Biochemist: The target is an antibiotic biosynthesis monooxygenase from Rhodobacterales, possibly one domain of it. Where does our nanobody sit?

Structural biologist: Along a strand near the target's C-terminus, and against neighboring strands and helices. Every structure and binding outcome we discuss is computed, not measured.

Biochemist: Here are the sequences, numbered sequentially rather than by an antibody scheme.

Target: MPNVHLNGLISCKTEAEAAVLREHLPAHLSLTLAEPGCVAFSVTPEGPRGWRVAETFVDEAAFAAHQRRAAASDWGRVTAGFVRDYLITRDD

Starting nanobody: EVQLVESGGGLVRAGGSLRLSCAASLRNFRFRINAMGWFRQDPGKEREFVAAIGLSYGRTSYPDSVKGRFTISKDNARNAVYLQMNNLKPEDTAVYYCAVGSAISVYAEDYAYWGQGTQVTVSS

Backbone model:
């Protein structure tokens, strides 16, 4: 089963949005790293209101499970309107 | 709810052009719609990737089979994407589907919502 990678930027339009992201990011990181099949997960600052997201999951099932949990979480709710520019790739 | 409506399909002679449109109706903002794409399908085959665009910054992706002939573009004010298809060939004949997802991908399984499709037929 090929690993699934997601890479890109999440950006906040305002400092208010950035404050919300910073508040909820530690829990999102901790929960994601504890998920079955999470190989790597990082969200690192890139500019004043942008974050570089890099995710790796062992297979499609693990990635899909992560997306469902993240969307249903407080993180998913409070960041739903934030600007995202993501690319999904798979190992051969 | 996300609803996708494709339009602009039809019959065209080889060498001609068509412009497909896909309008998205977003009734529930909880979904993370960050990319839109076009796929096409012949009967009995899997859907083939045609084009994708990131909705924030307009990053595009195309397979070699359509590069230089097809252009995807977006209109965020209308929640719509377009596929300009130039220099059409008989092998471009297919049902064309619009799709939305959380990221650009060449894989159909990465897109969560799909339109019903629009037929494009290219005659020699």
């Amino acid at each position: 089963m090929p690993n699934v990678h997601l890479n890109g930027l999440i950006s906040c339009k305002t400092e208010a949005e950035a404050a919300v992201l910073r508040e909820h990011l530690p829990a999102h990181l901790s929960l994601t790293l504890a998920e079955p099949g999470c190989v790597a997960f990082s969200v690192t600052p890139e500019g004043p209101r942008g974050w570089r997201v890099a995710e790796t999951f062992v297979d499609e099932a693990a990635f899909a499970a992560h997306q469902r949990r993240a969307a249903a979480s407080d993180w998913g709710r409070v960041t739903a309107g934030f600007v995202r520019d993501y690319l999904i790739t798979r190992d051969d | 709810e996300v609803q996708l409506v494709e339009s602009g399909g039809g019959l065209v002679r080889a060498g001609g052009s068509l412009r497909l449109s896909c309008a998205a109706s977003l009734r529930n903002f909880r979904f993370r719609i960050n990319a839109m794409g076009w796929f096409r399908q012949d009967p009995g085959k899997e859907r083939e990737f045609v084009a994708a665009i990131g909705l924030s910054y307009g990053r595009t992706s195309y397979p070699d089979s359509v590069k230089g002939r097809f252009t995807i573009s977006k209109d965020n004010a209308r929640n719509a994407v377009y596929l300009q298809m130039n220099n059409l060939k008989p092998e471009d004949t297919a049902v064309y589907y619009c799709a939305v997802g959380s990221a650009i991908s060449v894989y159909a399984e990465d897109y969560a919502y799909w339109g019903q499709g629009t037929q494009v037929t290219v005659s020699s």

Each mutant is compared with the template, the best design so far. What about Ala103→Arg + Asp110→Tyr in CDR3?

Structural biologist: Ala103 rests on the target's Tyr86, Leu87 and Ile88. Asp110 touches Ile88 and forms a salt bridge with Arg90, though it lies near the like-charged Glu60. The pair gives a large predicted loss, with no reliable pose. Crowding at 103 or the missing salt bridge could be responsible.

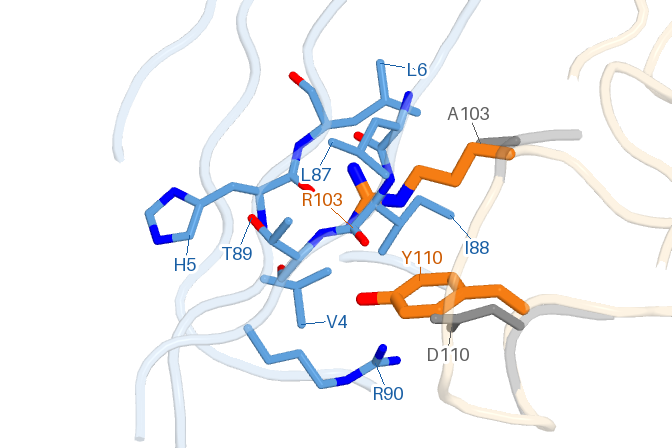
Ala103→Arg + Asp110→Tyr laid onto the template's pose near Leu87, Ile88 and Arg90, with old side chains gray, new ones orange and target residues blue. These views use one predicted model apiece and draw its polar contacts as dashes; the text follows the consensus of the predictions, so the two can differ.

Biochemist: And Ser105→Phe, in the same loop?

Structural biologist: Ser105 only grazes the target's Ile88 and Arg90. Predicted affinity decreases sharply, and the nanobody cannot be placed with confidence. A lightly contacting position may still lack room for a ring.

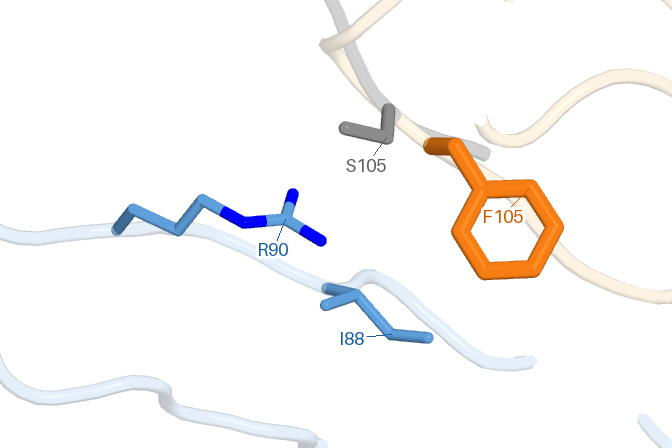
Ser105→Phe beside the target's Ile88 and Arg90.

Biochemist: What does Asp110→Trp do alone?

Structural biologist: It replaces the carboxylate paired with the target's Arg90, and is computed to be strongly unfavorable. No dependable pose emerges. Losing the charge pair probably outweighs any relief from Glu60, and the indole's bulk may add to the cost.

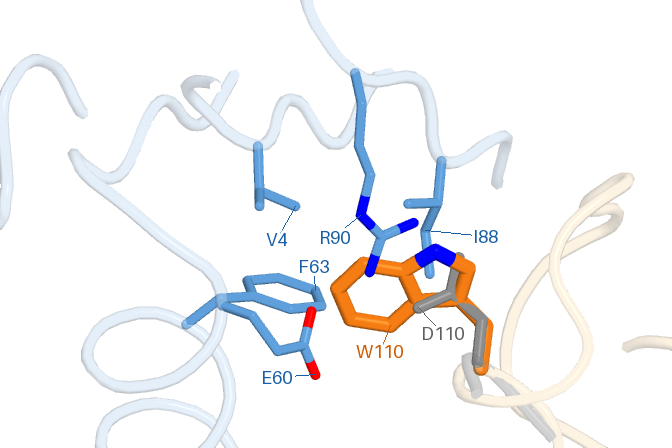
Asp110→Trp laid onto the template's pose near the target's Glu60, Ile88 and Arg90.

Biochemist: How about Tyr57→Lys + Asp110→Val?

Structural biologist: Tyr57, in CDR2, lies against the target's Asp85, while Asp110 holds Arg90. The result is a large predicted loss and an uncertain placement. Valine cannot make the salt bridge, which might suffice as an explanation, so we learn little about lysine at 57.

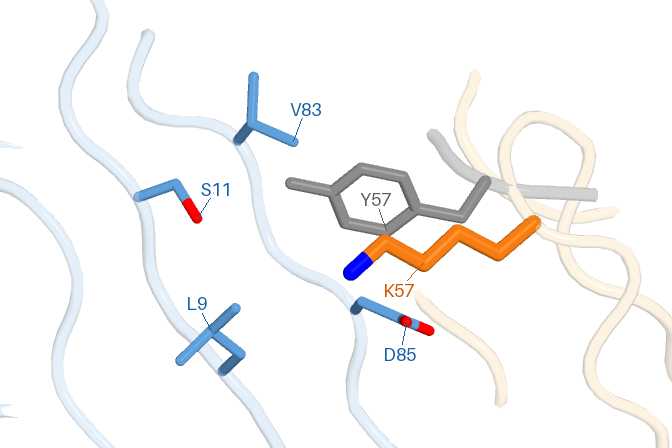
Tyr57→Lys near the target's Ser11, Val83 and Asp85.

Biochemist: And Arg59→Asp + Ile104→Gln?

Structural biologist: Arg59, in CDR2, forms a salt bridge with the target's Asp85. Ile104, in CDR3, packs against Leu87 and makes backbone hydrogen bonds with Tyr86 and Ile88, as paired strands do. Predicted affinity decreases greatly, with no trustworthy pose. Polar glutamine may suit Leu87 poorly, but the two effects cannot be separated.

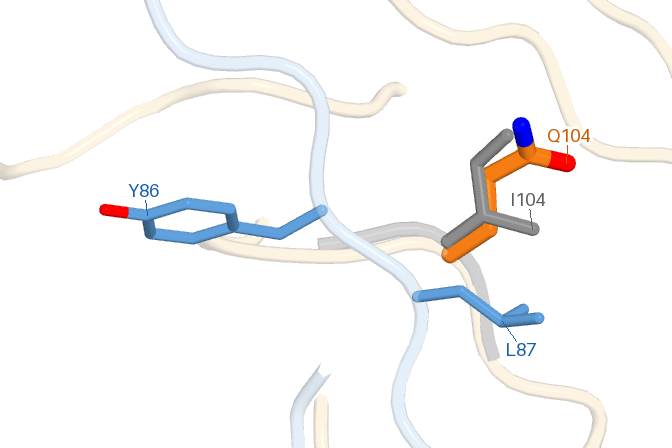
Ile104→Gln laid onto the template's pose beside the target's Tyr86 and Leu87.

Biochemist: What happens with Arg32→Asn + Ser56→Tyr?

Structural biologist: Arg32, in CDR1, sits near the target's Arg84, another positive charge, and Ser56, in CDR2, hydrogen-bonds to that residue's backbone. This is a predicted gain, and the mutant becomes the template. Asn32 now touches the target's Ala80, and Tyr56 lies on Val83. Less repulsion, more hydrophobic contact, or both could account for it.

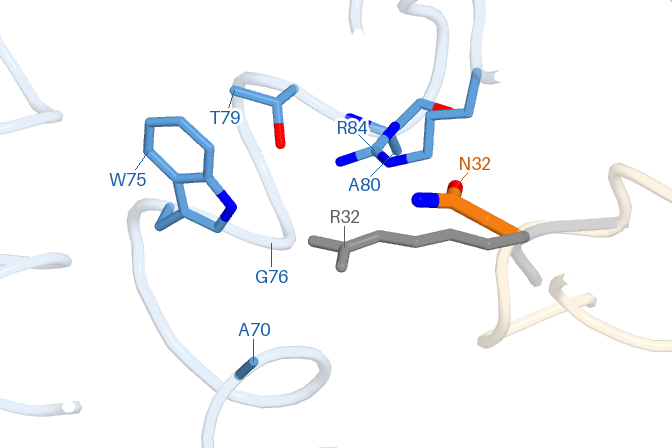
Arg32→Asn near the target's Ala80 and Arg84.

Biochemist: From there, Tyr57→Arg + Ser102→Tyr?

Structural biologist: In this template, Tyr57 hydrogen-bonds to the target's Ser11 and contacts Val83 and Asp85. Ser102, in CDR3, just brushes Gln67 and Tyr86. Predicted affinity increases greatly, and both substitutions are carried forward. Arg57 keeps the Ser11 bond and the Asp85 contact. Tyr102 packs against Leu6, Gln67, Arg84 and Tyr86 and hydrogen-bonds to Arg84. It seems to fill space that serine left empty, although this mutant alone cannot assign the credit.

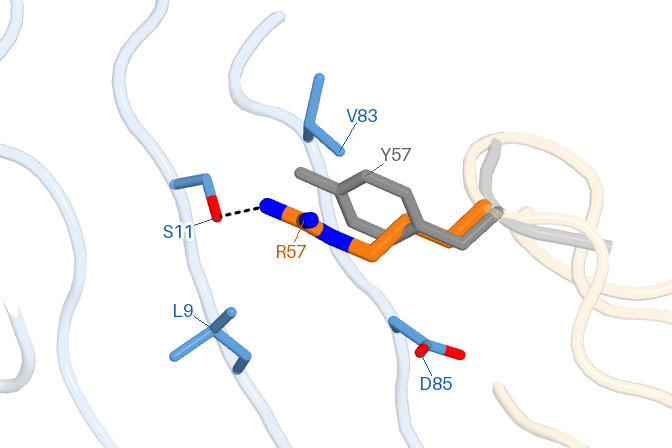
Tyr57→Arg near the target's Ser11, Val83 and Asp85.

Biochemist: What about Ile104→Val?

Structural biologist: Ile104 provides the backbone pairing with the target's Tyr86 and Ile88, plus the Leu87 contact. Predicted affinity is essentially unchanged, so the template keeps isoleucine. Valine preserves all those contacts. Both residues are β-branched, hydrophobic and comfortable in strands, which likely makes the extra carbon dispensable.

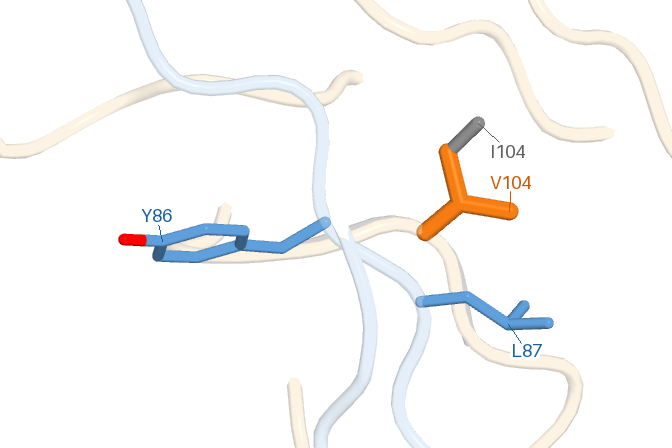
Ile104→Val beside the target's Tyr86 and Leu87.

Biochemist: And Tyr56→Phe + Tyr102→Thr?

Structural biologist: Tyr56 covers the target's Val83, and Tyr102 lies among Leu6, Gln67, Arg84 and Tyr86. Together the changes are computed to be highly unfavorable. Phe56 still covers Val83, whereas Thr102 makes only a hydrogen bond to Gln67. That points toward the lost packing at 102, without clearing Phe56.

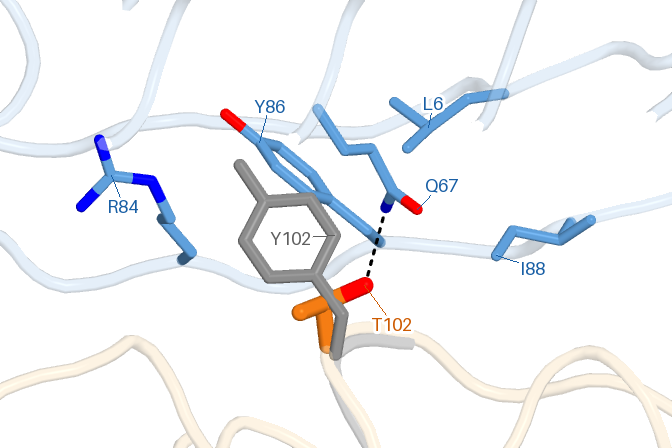
Tyr102→Thr among the target's Leu6, Gln67, Arg84 and Tyr86.

Biochemist: What does Tyr102→Asp do by itself?

Structural biologist: It removes the ring and hydroxyl that engage the target's Arg84 and its neighbors, and brings a large predicted loss. Asp102 hardly reaches Tyr86 and forms no salt bridge with Arg84. Elsewhere, the nanobody's Arg57 loses its bond to Ser11, while Asn32 gains one to the backbone of the target's Gly81. Aspartate is probably too short and polar for this space.

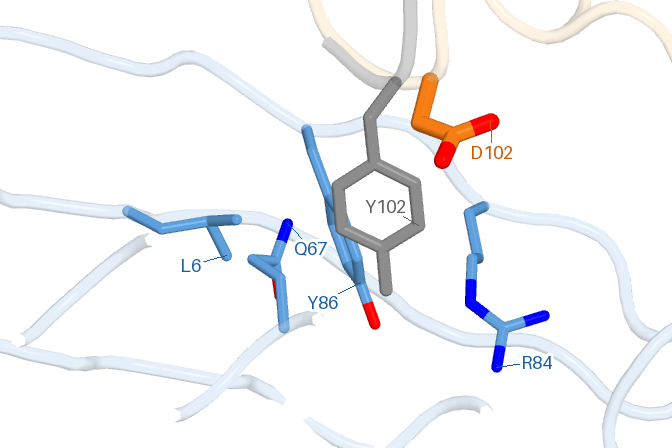
Tyr102→Asp among the target's Leu6, Gln67, Arg84 and Tyr86.

Biochemist: And Tyr102→Leu?

Structural biologist: That puts an aliphatic side chain where the ring meets the same target residues. Predicted affinity decreases steeply. Leu102 keeps Leu6 and Tyr86 but loses Gln67 and Arg84, and new contacts from the nanobody's Phe31 to the target's Ala71, Gly76 and Ala80 do not compensate. Hydrophobicity alone appears insufficient: tyrosine's reach, flat face or hydroxyl seems to matter.

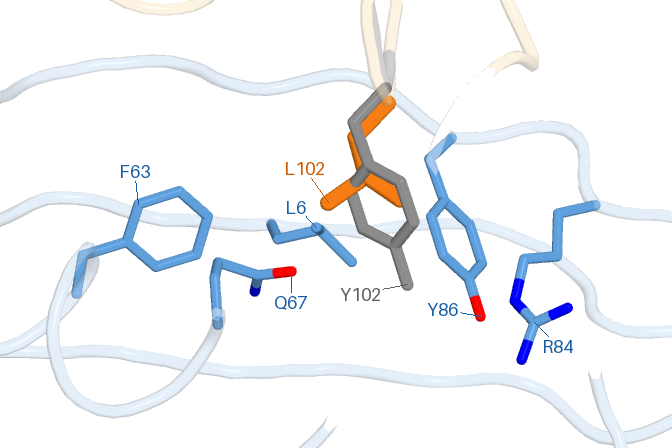
Tyr102→Leu among the target's Leu6, Gln67, Arg84 and Tyr86.

Biochemist: How does Tyr107→Lys fare?

Structural biologist: Tyr107, in CDR3, leans on the target's Arg90. The substitution is computed to be favorable and joins the template. Lys107 leans on Arg90 too, despite their like charges, so the contacts don't explain the improvement.

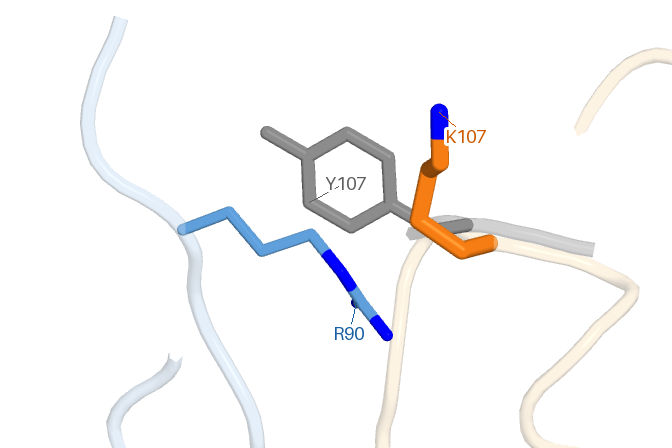
Tyr107→Lys beside the target's Arg90.

Biochemist: What about Asp110→Asn?

Structural biologist: Asp110 still touches the target's Ile88 and pairs with Arg90, close to Glu60. The predicted loss is large. Asn110 keeps the Ile88 contact but offers Arg90 only a hydrogen bond. The nanobody's Ser105 also bonds to Arg90, and its Glu109 comes near the like-charged Glu60. Asparagine is almost the same size as aspartate, so the charge is likely what counts.

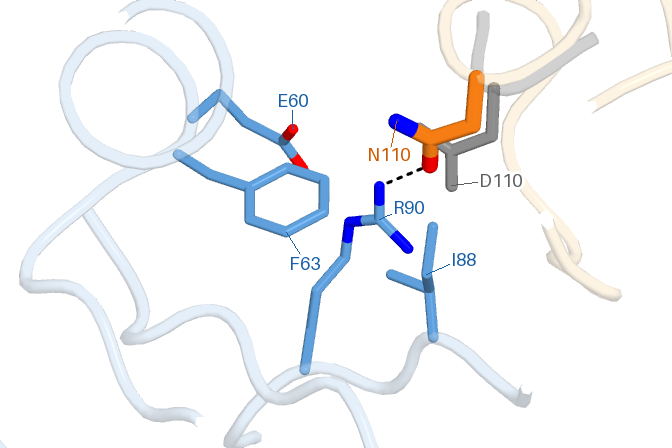
Asp110→Asn near the target's Glu60, Ile88 and Arg90.

Biochemist: And Arg59→Glu?

Structural biologist: That reverses the charge paired with the target's Asp85. Predicted affinity stays about level, and the template retains arginine. Glu59 sits near Asp85 despite the like charge, while the nanobody's Arg57 gains a backbone hydrogen bond with Asp85, perhaps compensating. This salt bridge appears dispensable here, unlike the one to Arg90.

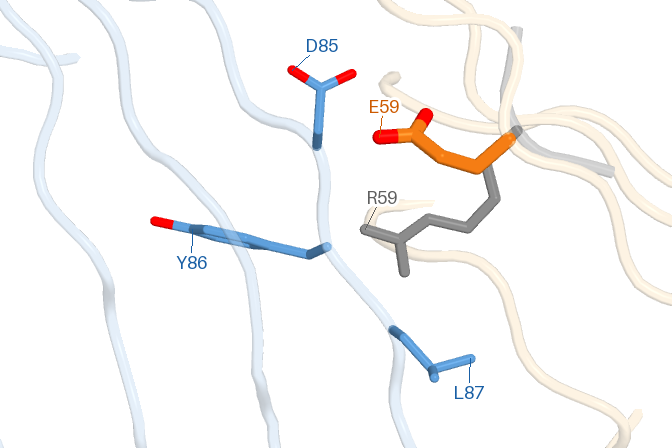
Arg59→Glu near the target's Asp85, Tyr86 and Leu87.

Biochemist: What happens with Asn34→Glu in CDR1?

Structural biologist: Asn34 packs against the target's Arg84. The change is computed to be very unfavorable, leaving no convincing pose. A nearby arginine does not guarantee a salt bridge, and the longer, charged side chain may be hard to bury there.

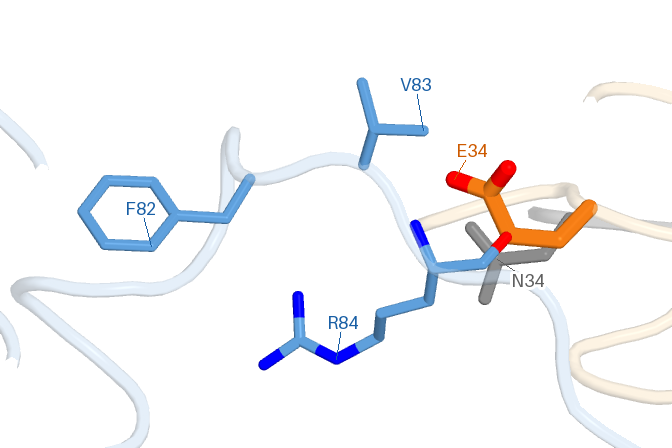
Asn34→Glu near the target's Phe82, Val83 and Arg84.

Biochemist: How about Arg57→Tyr + Tyr102→Leu?

Structural biologist: Arg57 bonds to the target's Ser11 and touches Asp85, while Tyr102 spans Leu6, Gln67, Arg84 and Tyr86. Predicted affinity decreases. Tyr57 contacts Val83 and Asp85 without the Ser11 bond, and Leu102 touches only Tyr86, the likelier cause. The drop is milder than with Tyr102→Leu alone, though the template differs, so this does not establish that arginine beats tyrosine at 57.

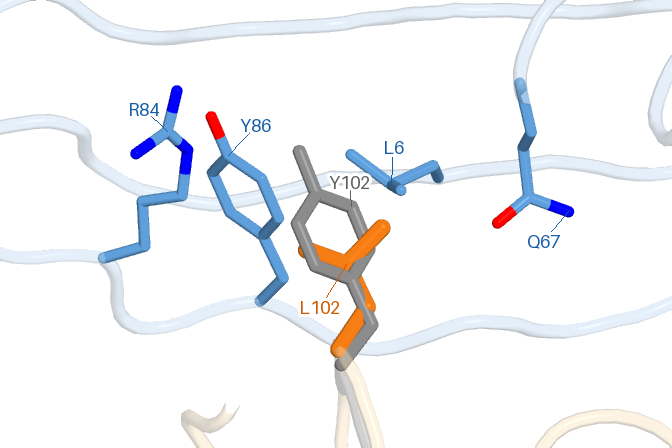
Tyr102→Leu near the target's Leu6, Gln67, Arg84 and Tyr86.

Biochemist: And Arg57→Leu + Ser105→Arg?

Structural biologist: Arg57 meets the target's Ser11 and Asp85, and Ser105 skims Ile88 and Arg90. A large predicted loss follows, with the binding mode unresolved. Leucine cannot hydrogen-bond to Ser11, and arginine, like phenylalanine, may be too big at 105. Either could contribute.

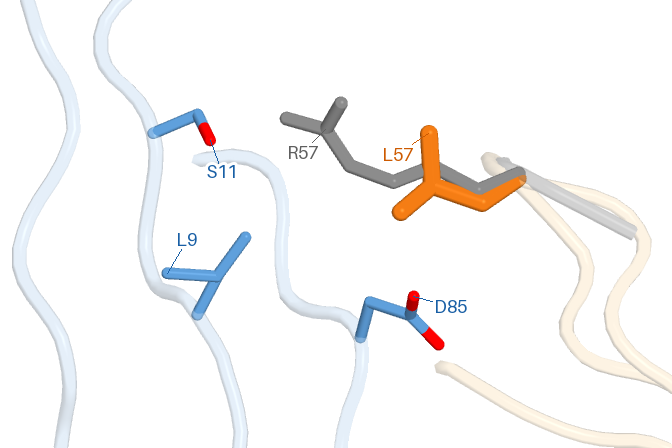
Arg57→Leu laid onto the template's pose near the target's Leu9, Ser11 and Asp85.

Biochemist: What about Arg59→Asn + Ile104→Phe?

Structural biologist: Arg59 pairs with the target's Asp85, and Ile104 runs alongside Tyr86, Leu87 and Ile88. Predicted affinity decreases heavily, and no credible pose remains. Because 59 tolerates even a charge reversal, I suspect the ring at 104 disturbs the strand pairing, though it is never tested alone.

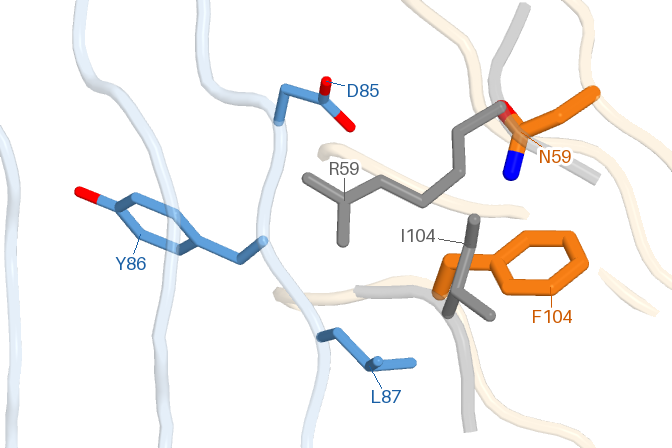
Ile104→Phe + Arg59→Asn beside the target's Asp85, Tyr86 and Leu87.

Biochemist: Which design is best overall?

Structural biologist: The one carrying Arg32→Asn + Ser56→Tyr + Tyr57→Arg + Ser102→Tyr + Tyr107→Lys. It shows a large predicted gain over the start, with a confidently modelled interface.

Final nanobody: EVQLVESGGGLVRAGGSLRLSCAASLRNFRFNINAMGWFRQDPGKEREFVAAIGLYRGRTSYPDSVKGRFTISKDNARNAVYLQMNNLKPEDTAVYYCAVGYAISVKAEDYAYWGQGTQVTVSS

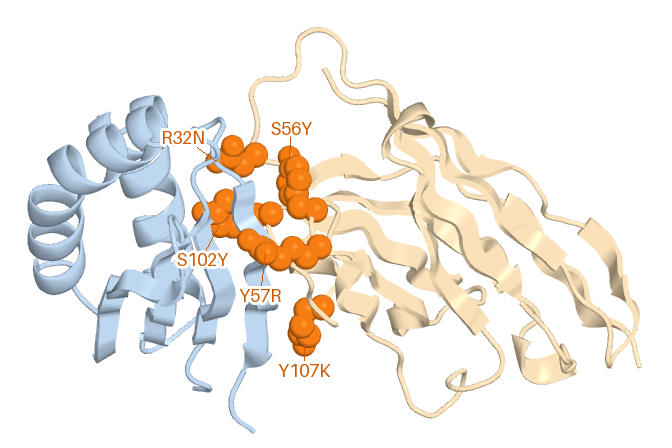
The whole final complex, with the target pale blue, the nanobody pale orange and side chains that differ from the start as orange spheres.

Biochemist: So what does this target want from a binder?

Structural biologist: The predictions favor a CDR3 that pairs with the target's Tyr86 to Ile88 through its backbone, with isoleucine or valine at 104 against Leu87. On one side they favor tyrosine at 102, packed among the target's Leu6, Gln67, Arg84 and Tyr86. On the other they favor aspartate at 110, paired with Arg90, and lysine over tyrosine at 107.

In CDR1 and CDR2 they favor keeping Asn34 against the target's Arg84. Asn32 with Tyr56, which covers Val83, is supported only as a pair. Arg57 fits beside Ser11 and Asp85, though its own contribution is unclear, and 59 accepts either charge.

They argue against neutralizing 110, putting smaller nonaromatic residues at 102, placing glutamate at 34 and adding bulk at 105. Enlarging 103, or making 104 polar or aromatic, also looks risky, though that evidence comes only from double mutants.